# Fitting an antibody to a charged helical surface of VapC

A surface that sets carboxylates beside nonpolar side chains asks two things of a binder: it must compensate the charges it takes out of water, and it must cover the hydrophobic patch closely. This mostly helical site on ribonuclease VapC from Pseudonocardiaceae poses both problems to an antibody Fv. All structures and binding outcomes here come from evaluating computed models, not from measurement.

Target sequence: MIESVVDSSAILELFTAAQPSRGLRTRFLASGNAAPALLDAEVAHVLRRMARRGELSEQDAHDTLMDIRDSPISRSPHQPLVPRVWELRGSVTAYDAMYIALAEALDVPLLTCDAKLAGSNGHNAKIELFAQD

Starting Fv: VH: QVQLVQSGAEVKKPGSSVKVSCKASGGSPSVRRIHWVRQAPGQGLEWMGGIWLRILYADYNQRFKGRVTITADESTSTAYMELSSLRSEDTAVYYCARLFYQGSEYKAFLYWGQGTLVTVSS VL: DIVMTQTPLSLSVTPGQPASISCRSSQSLLSISGLNYLHWYLQKPGQSPQLLIYFASNRLSGVPDRFSGSGSGTDFTLKISRVEAEDVGVYYCMQNPQKTRTFGQGTKLEIK

Folding the sequences together gives this model.
């Protein structure tokens, strides 16, 4: 049963941080998690950047991306979410709106490590913020 | 160099439980996933399940669902496999194994522990 | 679950002669990316399994070139061009296209 939506910041905290938030890990393990399919592209972009900046080796970035691809996160298509994403265009980016719209549609919280997203307004998603460095 | 070292052999009574450990060391970077495979005497290999060490999520062969619990201690890079309600047919060597990465795929087991014999006898 | 069927289950070979082991899956192991998710292992007597061939045809570094893998989809073959005494053991194929992994029954190779 899906009980939360996770964004890329939450997933990257879990898979790349030296000391991942224990609260986030506990929350993630408690039930099923979903994300828009966009998750994989965002994770790939961030991991590429981390490798270019020397924060991860090229091999670690690759292996992390494969682990996230194979991880137990249910990917949802974007097409049903598009109308709601458009409605939210005045409040949040389309990228954030995909996560918000999915959380609204499933009536579950959105888990994030991004304080800017957690502070967003103009939508009905409940957002849980977890600390990161 | 990656090494997987398992706990020693055990003799158990039917109906009891056994918990086998697998400590990962060496290699760069950290071990990411550990899997468990068993082999009854004179029989073939049977995958039991695996765990993502970074997130502590365990996945199971449905055949063992409800009897096997796979856990880990990230701080010691140690995975554990616990099998409950033991029967004589659970007598087997239990191996831990780690996935091999090649390009964009990592689906084969390259690194194996030495195996742990569990004997279930009345 | 995907069922893996190996033939023969036992094989007795004169040193220097070839050996061939077949593995058949109940479903195609060919991915969209063009990889066949089929791997071959050897378990020598008293040892843990060791990887020989990954993705149907790729020989692991350090494995002698007398070992080769071929096949696609549902039918796969492991060949040993000239069997040596050190090749004794049980050979297993394994599939893992998603999360549930299954092995063939094993093929025991013995020297005549």
């Amino acid at each position: 049963m899906i009980e939360s939506v996770v964004d890329s910041s939450a997933i990257l905290e879990l898979f790349t941080a030296a000391q991942p938030s224990r609260g986030l890990r506990t929350r993630f393990l408690a039930s099923g998690n979903a994300a828009p399919a966009l998750l994989d592209a965002e994770v790939a972009h961030v991991l590429r950047r981390m490798a270019r900046r020397g924060e991860l080796s090229e091999q670690d970035a690759h292996d992390t991306l494969m682990d996230i691809r194979d991880s137990p996160i249910s990917r949802s298509p974007h097409q049903p979410l598009v109308p709601r994403v458009w409605e939210l265009r005045g409040s949040v980016t389309a990228y954030d709106a995909m996560y918000i719209a999915l959380a609204e549609a499933l009536d579950v919280p959105l888990l994030t490590c991004d304080a800017k997203l957690a502070g967003s307004n103009g939508h009905n998603a409940k957002i849980e913020l977890f600390a990161q460095d | 160099q990656v090494q997987l070292v398992q706990s020693g052999a055990e003799v158990k009574k039917p109906g009891s439980s056994v918990k086998v450990s697998c400590k990962a060391s060496g290699g760069s970077p950290s071990v990411r996933r550990i899997h468990w495979v068993r082999q009854a005497p004179g029989q073939g290999l049977e995958w039991m399940g695996g765990i993502w060490l970074r997130i502590l999520y365990a996945d199971y062969n449905q055949r063992f669902k409800g009897r096997v619990t796979i856990t880990a201690d990230e701080s010691t890079s140690t995975a554990y496999m616990e099998l409950s309600s033991l029967r004589s047919e659970d007598t087997a060597v239990y191996y831990c194994a780690r996935l091999f990465y090649q390009g964009s795929e990592y689906k084969a087991f390259l690194y194996w522990g030495q195996g742990t014999l569990v004997t279930v006898s009345s | 679950d995907i069922v893996m069927t190996q033939t023969p289950l036992s094989l007795s070979v004169t040193p220097g002669q070839p050996a061939s082991i077949s593995c058949r899956s109940s479903q195609s192991l060919l991915s969209i990316s063009g990889l066949n998710y089929l791997h071959w292992y050897l378990q020598k007597p008293g040892q843990s399994p060791q990887l020989l061939i990954y993705f149907a045809s790729n020989r692991l570094s350090g494995v002698p070139d007398r070992f080769s893998g071929s096949g696609s989809g549902t039918d796969f073959t492991l060949k040993i061009s000239r069997v040596e005494a050190e090749d004794v053991g049980v050979y297993y194929c394994m599939q893992n296209p998603q999360k549930t992994r299954t092995f063939g029954q094993g093929t025991k190779l013995e020297i005549k």

Numbering is sequential along each chain. Antibody residues are marked heavy or light, and unmarked residues belong to the target. The starting design, which is the first lead, sets heavy CDR1 and CDR3 against an acidic stretch (D60, D63, D67 and D70), while heavy CDR2 reaches the nonpolar L14, F15, L29 and P72.

## 1. Heavy R54M, Y57I and S104Y

Heavy R54 hydrogen-bonds to the backbone of F15 and A17, heavy Y57 rests on L29 and P72, and heavy S104 grazes H62, M66 and R69. Predicted binding is greatly reduced. No reliable pose emerges, but methionine cannot donate arginine's hydrogen bonds, which may contribute.

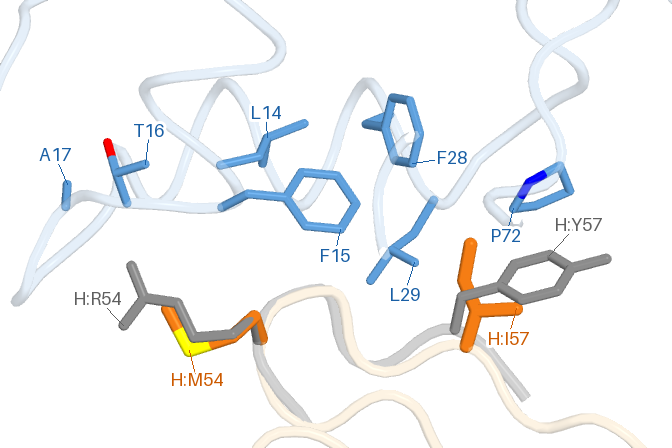
Heavy R54M and Y57I near F15, A17, L29 and P72, with old side chains gray, new ones orange and target residues blue. Here and below, any dashes link polar atoms that lie close in one sampled model; the text follows the consensus of the predictions, so the two can differ.

## 2. Heavy R33I, Y57F and G103E

Heavy R33 forms salt bridges with D67 and D70, heavy Y57 covers L29 and P72, and the heavy G103 backbone hydrogen-bonds to H62. Predicted affinity is much lower, and the docking is uncertain. Removing a cation while adding a carboxylate probably suits the acidic helix poorly.

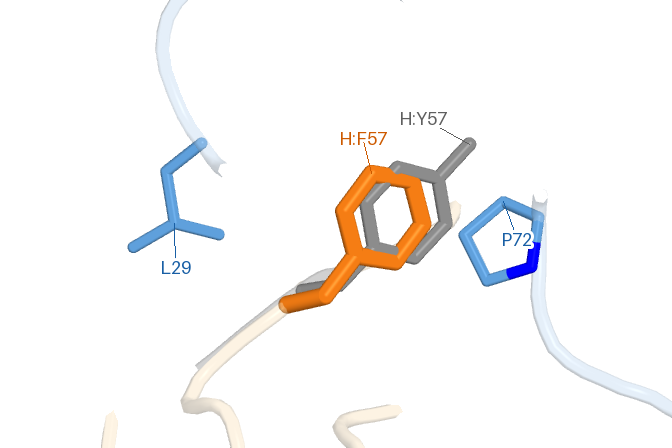
Heavy Y57F beside L29 and P72.

## 3. Heavy P29G, Y57R and Y106R

Heavy P29 brushes D60, heavy Y57 contacts L29 and P72, and heavy Y106 hydrogen-bonds to M66 and D67. Predicted binding is reduced. Heavy R106 pairs with D67 and bonds to the D63 backbone, while heavy R33 loses its D67 bridge, so one ion pair may merely displace another. Heavy R57 keeps P72 but loses L29, although heavy I55 gains contact with F28.

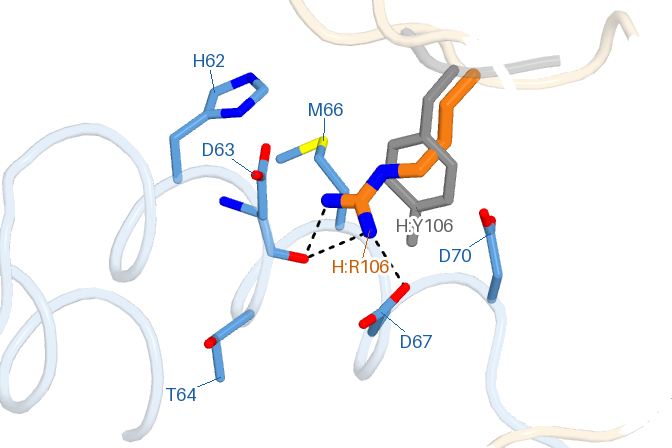
Heavy Y106R with D63, M66 and D67.

## 4. Heavy W52E, L56V and S104I

Heavy W52 lies against D67 and D70, heavy L56 leans on R25, and heavy S104 sits at the interface margin. The step gives far lower predicted affinity, with no dependable pose. Repulsion between the new glutamate and the aspartates is a plausible cause.

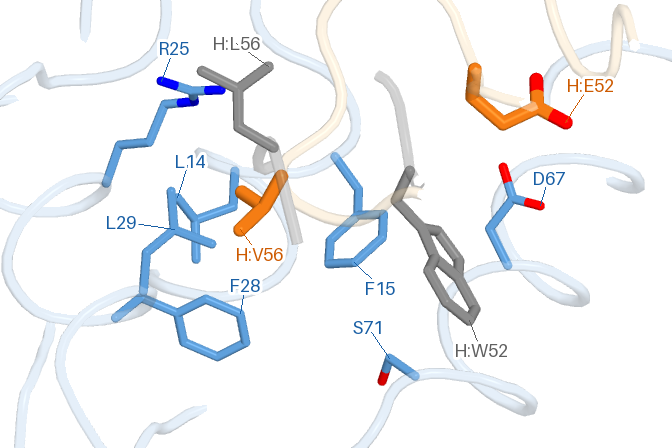
Heavy L56V and W52E near F15, R25 and D67.

## 5. Heavy R54N, Y57F and G103S

Heavy R54 bonds to the F15 and A17 backbone, heavy Y57 meets L29 and P72, and heavy G103 bonds to H62. Predicted binding is sharply reduced. The new contacts are uncertain, though asparagine may be too short to reach the carbonyls that arginine does.

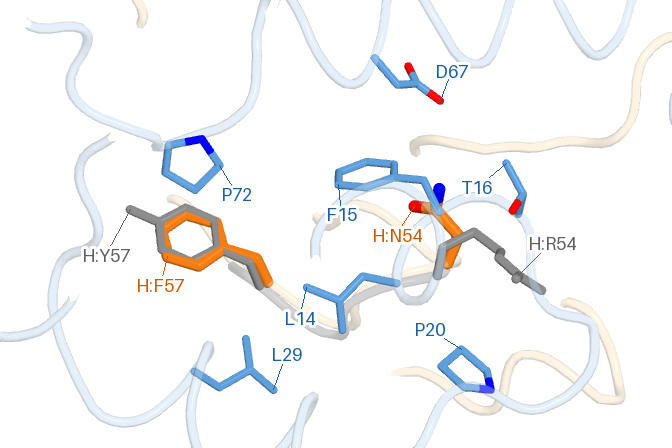
Heavy R54N and Y57F near F15, T16, L29 and P72.

## 6. Heavy R32Q, I55D and S104G

Heavy R32 bridges D60 and D67 and hydrogen-bonds to T64, heavy I55 nestles against L14 and F15, and heavy S104 makes only glancing contact. Predicted affinity is much lower, and no pose can be trusted. Both the lost salt bridges and a charge placed against nonpolar residues are likely costs.

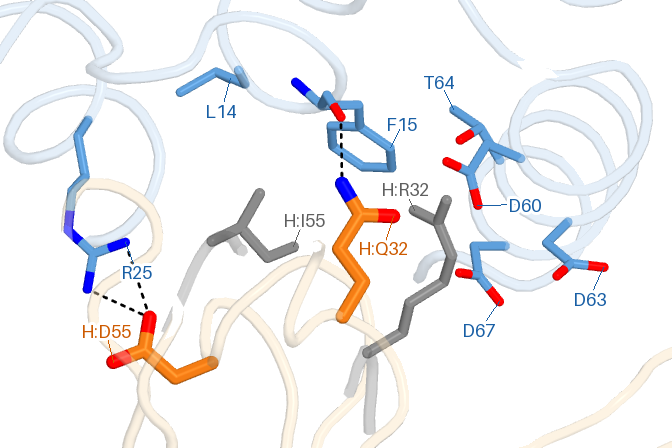
Heavy R32Q and I55D with L14, F15, D60 and D67.

## 7. Heavy Y101F, S104T and Y106F

Heavy Y101 rests on D63, heavy S104 skims the helix, and heavy Y106 hydrogen-bonds to M66 and D67. Predicted binding is essentially unchanged, and the current lead is retained. Heavy F101 now contacts M66, while heavy T104 and F106 make no lasting contact. The two tyrosine hydroxyls therefore seem dispensable here, perhaps because water satisfies the target's polar groups equally well.

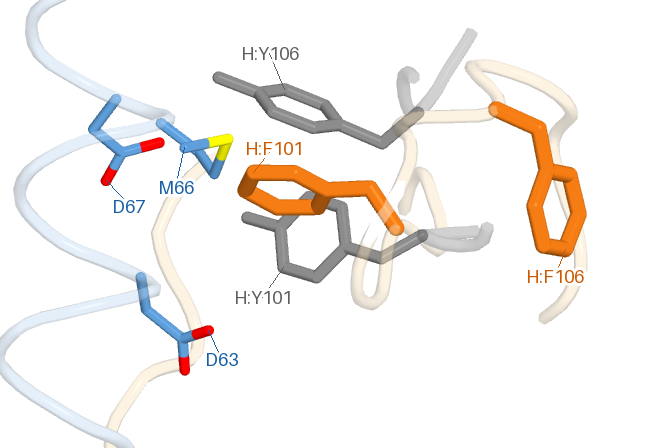
Heavy Y106F and Y101F near D63, M66 and D67, with the old binder overlaid on the new pose.

## 8. Heavy R54F, S104Q and Y106N

Heavy R54 engages the backbone around F15, heavy S104 is peripheral, and heavy Y106 bonds to M66 and D67. Predicted binding is greatly reduced, leaving the geometry unresolved. Phenylalanine offers bulk but no hydrogen-bond donor, making heavy R54F a reasonable suspect.

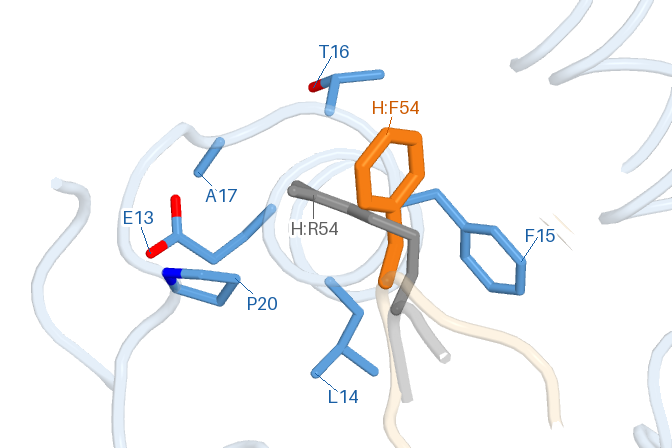
Heavy R54F beside L14, F15, T16 and A17.

## 9. Heavy R32Q, R54L and Y57W

Heavy R32 pairs with D60 and D67, heavy R54 bonds to F15 and A17, and heavy Y57 covers L29 and P72. The variant has far lower predicted affinity and no credible pose. Losing both arginines probably removes polar anchors from separate parts of the site.

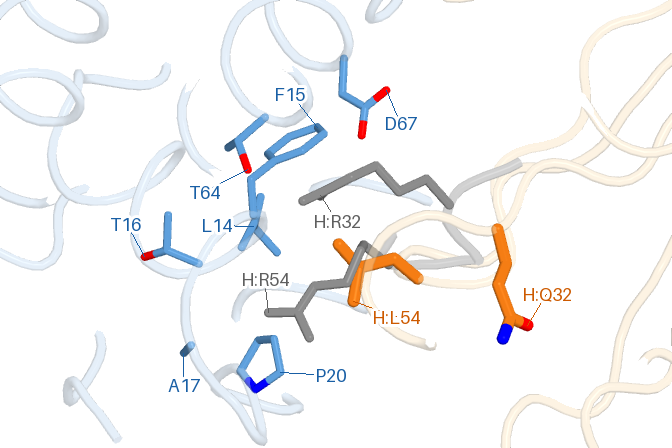
Heavy R54L and R32Q with F15, A17, T64 and D67.

## 10. Heavy L56I, Y57H and Y101F

Heavy L56 touches R25, heavy Y57 touches L29 and P72, and heavy Y101 touches D63. Predicted binding is strongly reduced, and the placement is unreliable. Since heavy Y101F is tolerated in step 7, the CDR2 mutations are likelier causes; the smaller, more polar histidine may cover the nonpolar patch poorly.

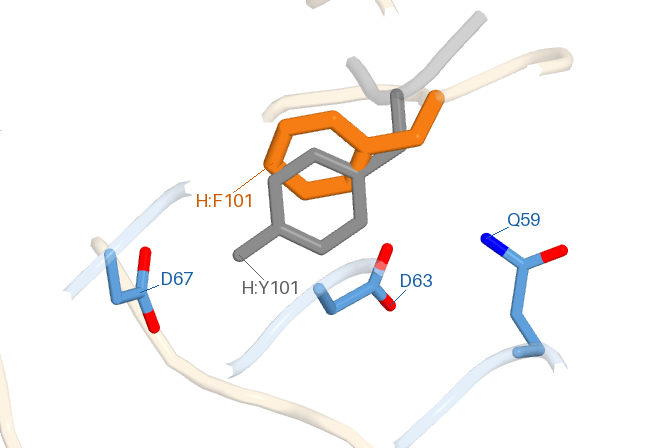
Heavy Y101F near Q59, D63 and D67.

## 11. Heavy W52V, S104T and Y106H

Heavy W52 spans D67 and D70, heavy S104 scarcely reaches the target, and heavy Y106 bonds to M66 and D67. Predicted affinity is much lower, without a well-defined complex. Step 7 tolerates changes at both CDR3 positions, suggesting that valine may be too short to replace tryptophan.

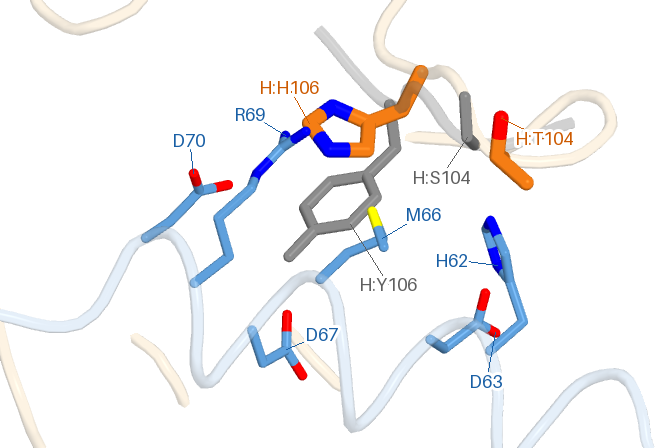
Heavy Y106H and S104T with H62, M66, D67 and R69.

## 12. Heavy R32V, E105N and Y106N

Heavy R32 forms ion pairs with D60 and D67, heavy E105 forms one with R69, and heavy Y106 contacts M66 and D67. Predicted binding is severely reduced. No firm pose is available, but valine's inability to pair with the aspartates is a likely contributor.

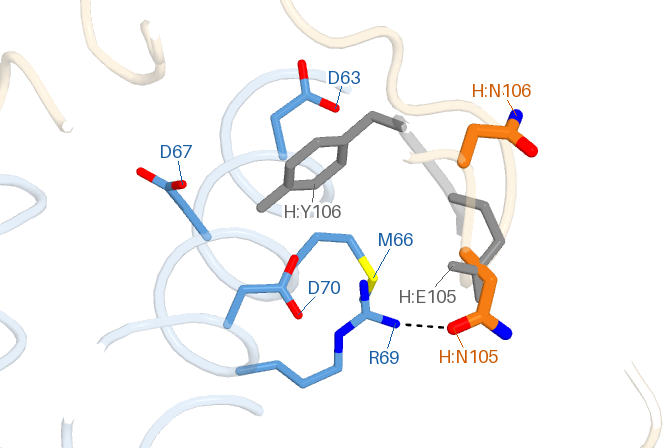
Heavy Y106N and E105N near M66, D67 and R69.

## 13. Heavy R32N, R54N and I55L

Heavy R32 bridges D60 and D67, heavy R54 bonds to F15 and A17, and heavy I55 lies on L14 and F15. The result is far lower predicted affinity and an uncertain interface. Short, neutral amides probably cannot supply the reach and charge of the arginines.

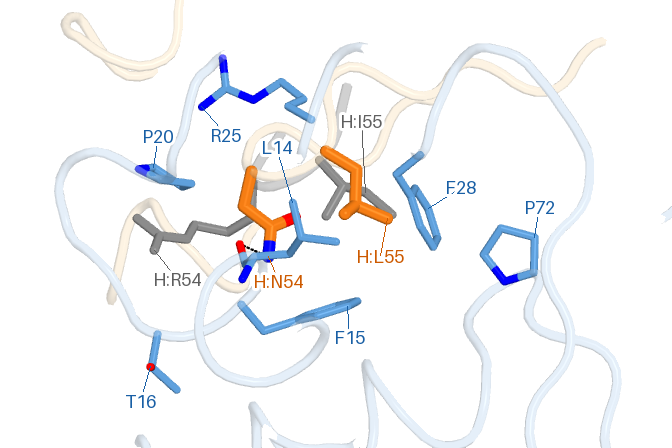
Heavy R54N and I55L beside L14, F15 and T16.

## 14. Heavy W52Y, Y101F and Y106R

Heavy W52 covers D67 and D70, heavy Y101 meets D63, and heavy Y106 bonds to M66 and D67. Predicted binding is greatly reduced, and no reliable contacts explain why. Heavy R106 might compete for D67, as it appears to in step 3, or tyrosine might fit heavy position 52 poorly.

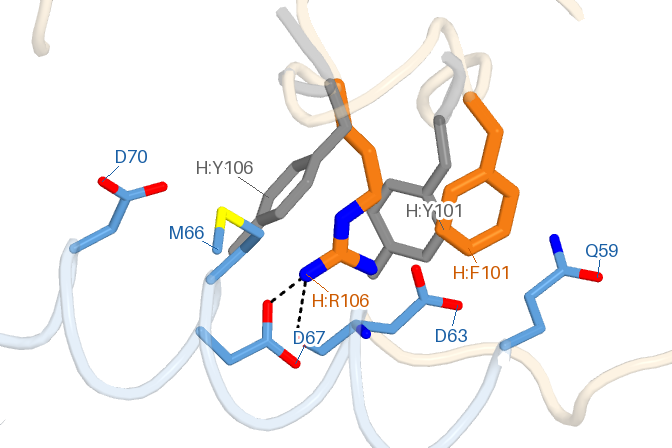
Heavy Y106R and Y101F with D63, M66 and D67.

## 15. Heavy L56I, Y101D and K107R

Heavy L56 rests on R25, heavy Y101 rests on D63, and heavy K107 just reaches D70. Predicted affinity is much lower, with the pose in doubt. An aspartate facing D63 is plausibly repelled, although the other mutations may share responsibility.

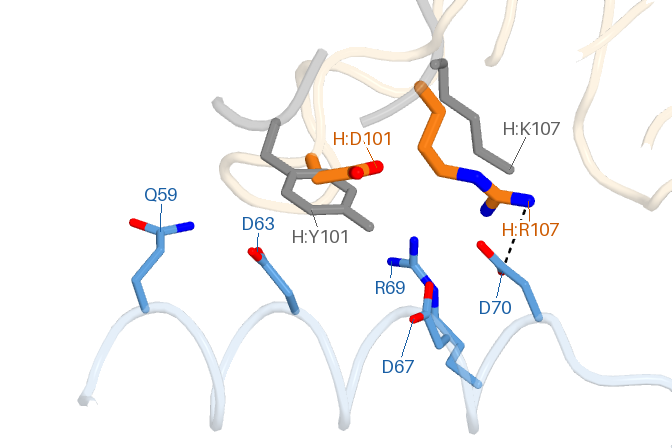
Heavy Y101D and K107R near D63, D67, R69 and D70.

## 16. Heavy W52M and E105G, light R101Y

Heavy W52 lies against D67 and D70, heavy E105 pairs with R69, and light R101 has no persistent target contact. Predicted binding is greatly improved, and this variant becomes the current lead.

Heavy M52 keeps both aspartate contacts and adds F15, while heavy G105 and light Y101 make no stable contact. Heavy R32 gains a salt bridge to D63, and heavy R33 gains a hydrogen bond to the M66 backbone and packing against D70. In exchange, D67 loses its packing with heavy R32 and a hydrogen bond from heavy Y106. Flexible methionine may let the arginines settle more favorably, and removing a glutamate may ease repulsion from the acidic helix. No mutation can be credited alone.

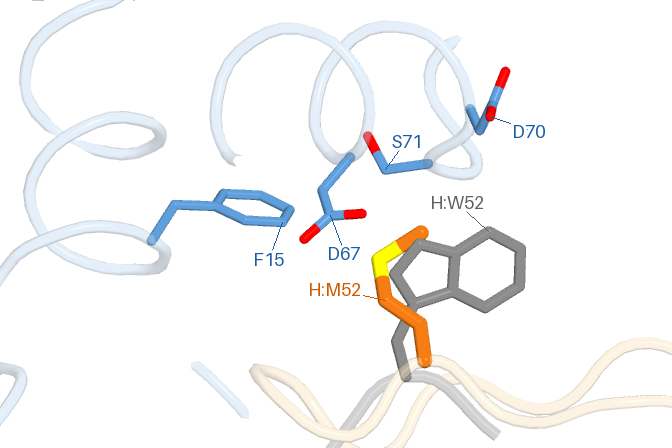
Heavy W52M with F15, D67, D70 and S71.

## 17. Heavy S28T, Y106N and A108V

In the current lead, none of heavy S28, Y106 and A108 touches the target consistently. Predicted affinity is higher, and all three mutations are carried forward.

The new residues likewise make no lasting contact. Heavy Y101, however, now lies against H62 and hydrogen-bonds to both the side chain and backbone of D67. Heavy R33 loses its M66 and D67 interactions, and heavy M52 leaves F15. The benefit is probably indirect, perhaps through a reshaped CDR3 that presents heavy Y101 better. Heavy Y106N also occurs in steps 8 and 12, which shows how little a combined outcome says about any one mutation.

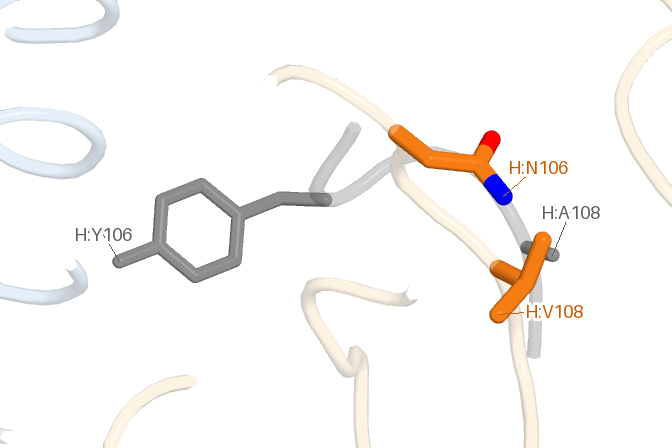
Heavy Y106N and A108V, with the old binder overlaid on the new pose and no target residue near enough to draw.

## What the predictions favor

The best design combines heavy S28T, W52M, E105G, Y106N and A108V with light R101Y. Its predicted affinity is far higher than that of the starting Fv, and its interface is modelled with confidence.

Final Fv: VH: QVQLVQSGAEVKKPGSSVKVSCKASGGTPSVRRIHWVRQAPGQGLEWMGGIMLRILYADYNQRFKGRVTITADESTSTAYMELSSLRSEDTAVYYCARLFYQGSGNKVFLYWGQGTLVTVSS VL: DIVMTQTPLSLSVTPGQPASISCRSSQSLLSISGLNYLHWYLQKPGQSPQLLIYFASNRLSGVPDRFSGSGSGTDFTLKISRVEAEDVGVYYCMQNPQKTYTFGQGTKLEIK

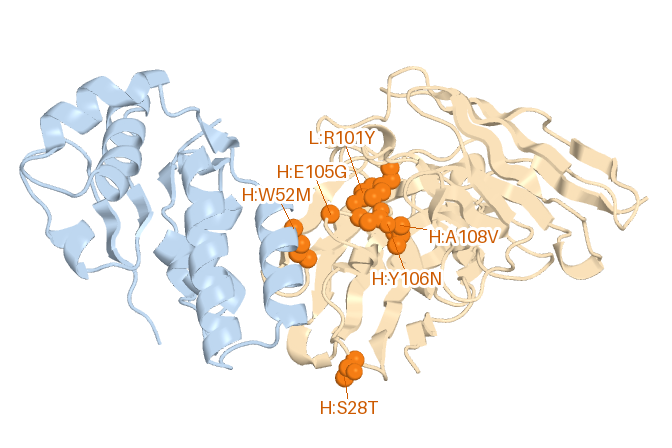
The final complex, with the target pale blue, the binder pale orange and side chains that differ from the start as orange spheres.

Along the acidic helix, the predictions favor cations and hydrogen-bond donors. Heavy R32 pairs with D60 and D67, heavy R33 and K107 pair with D70, and light K99 bonds to the backbone of D70 and S71. Heavy Y101 lays its ring along the helix and hydrogen-bonds to D67. A salt bridge to R69 appears unnecessary, and in the final model the heavy G105 backbone bonds to that residue instead.

Around the nonpolar patch, they favor a long donor, heavy R54, for the backbone of L14, F15 and A17, an aliphatic heavy I55 on L14 and F15, and an aromatic heavy Y57 on L29 and P72. At heavy position 52, methionine is the only replacement tried that accompanies improved predicted binding.

Because the mutations come in groups, the cautions are inferences. Every variant that replaces heavy R32, R54 or Y57 has lower predicted affinity, as does every one that places a carboxylate at heavy position 52, 55, 101 or 103. The predictions thus favor keeping those three residues, avoiding added negative charge at the interface, and seeking gains in the neighboring residues that may position the main contacts.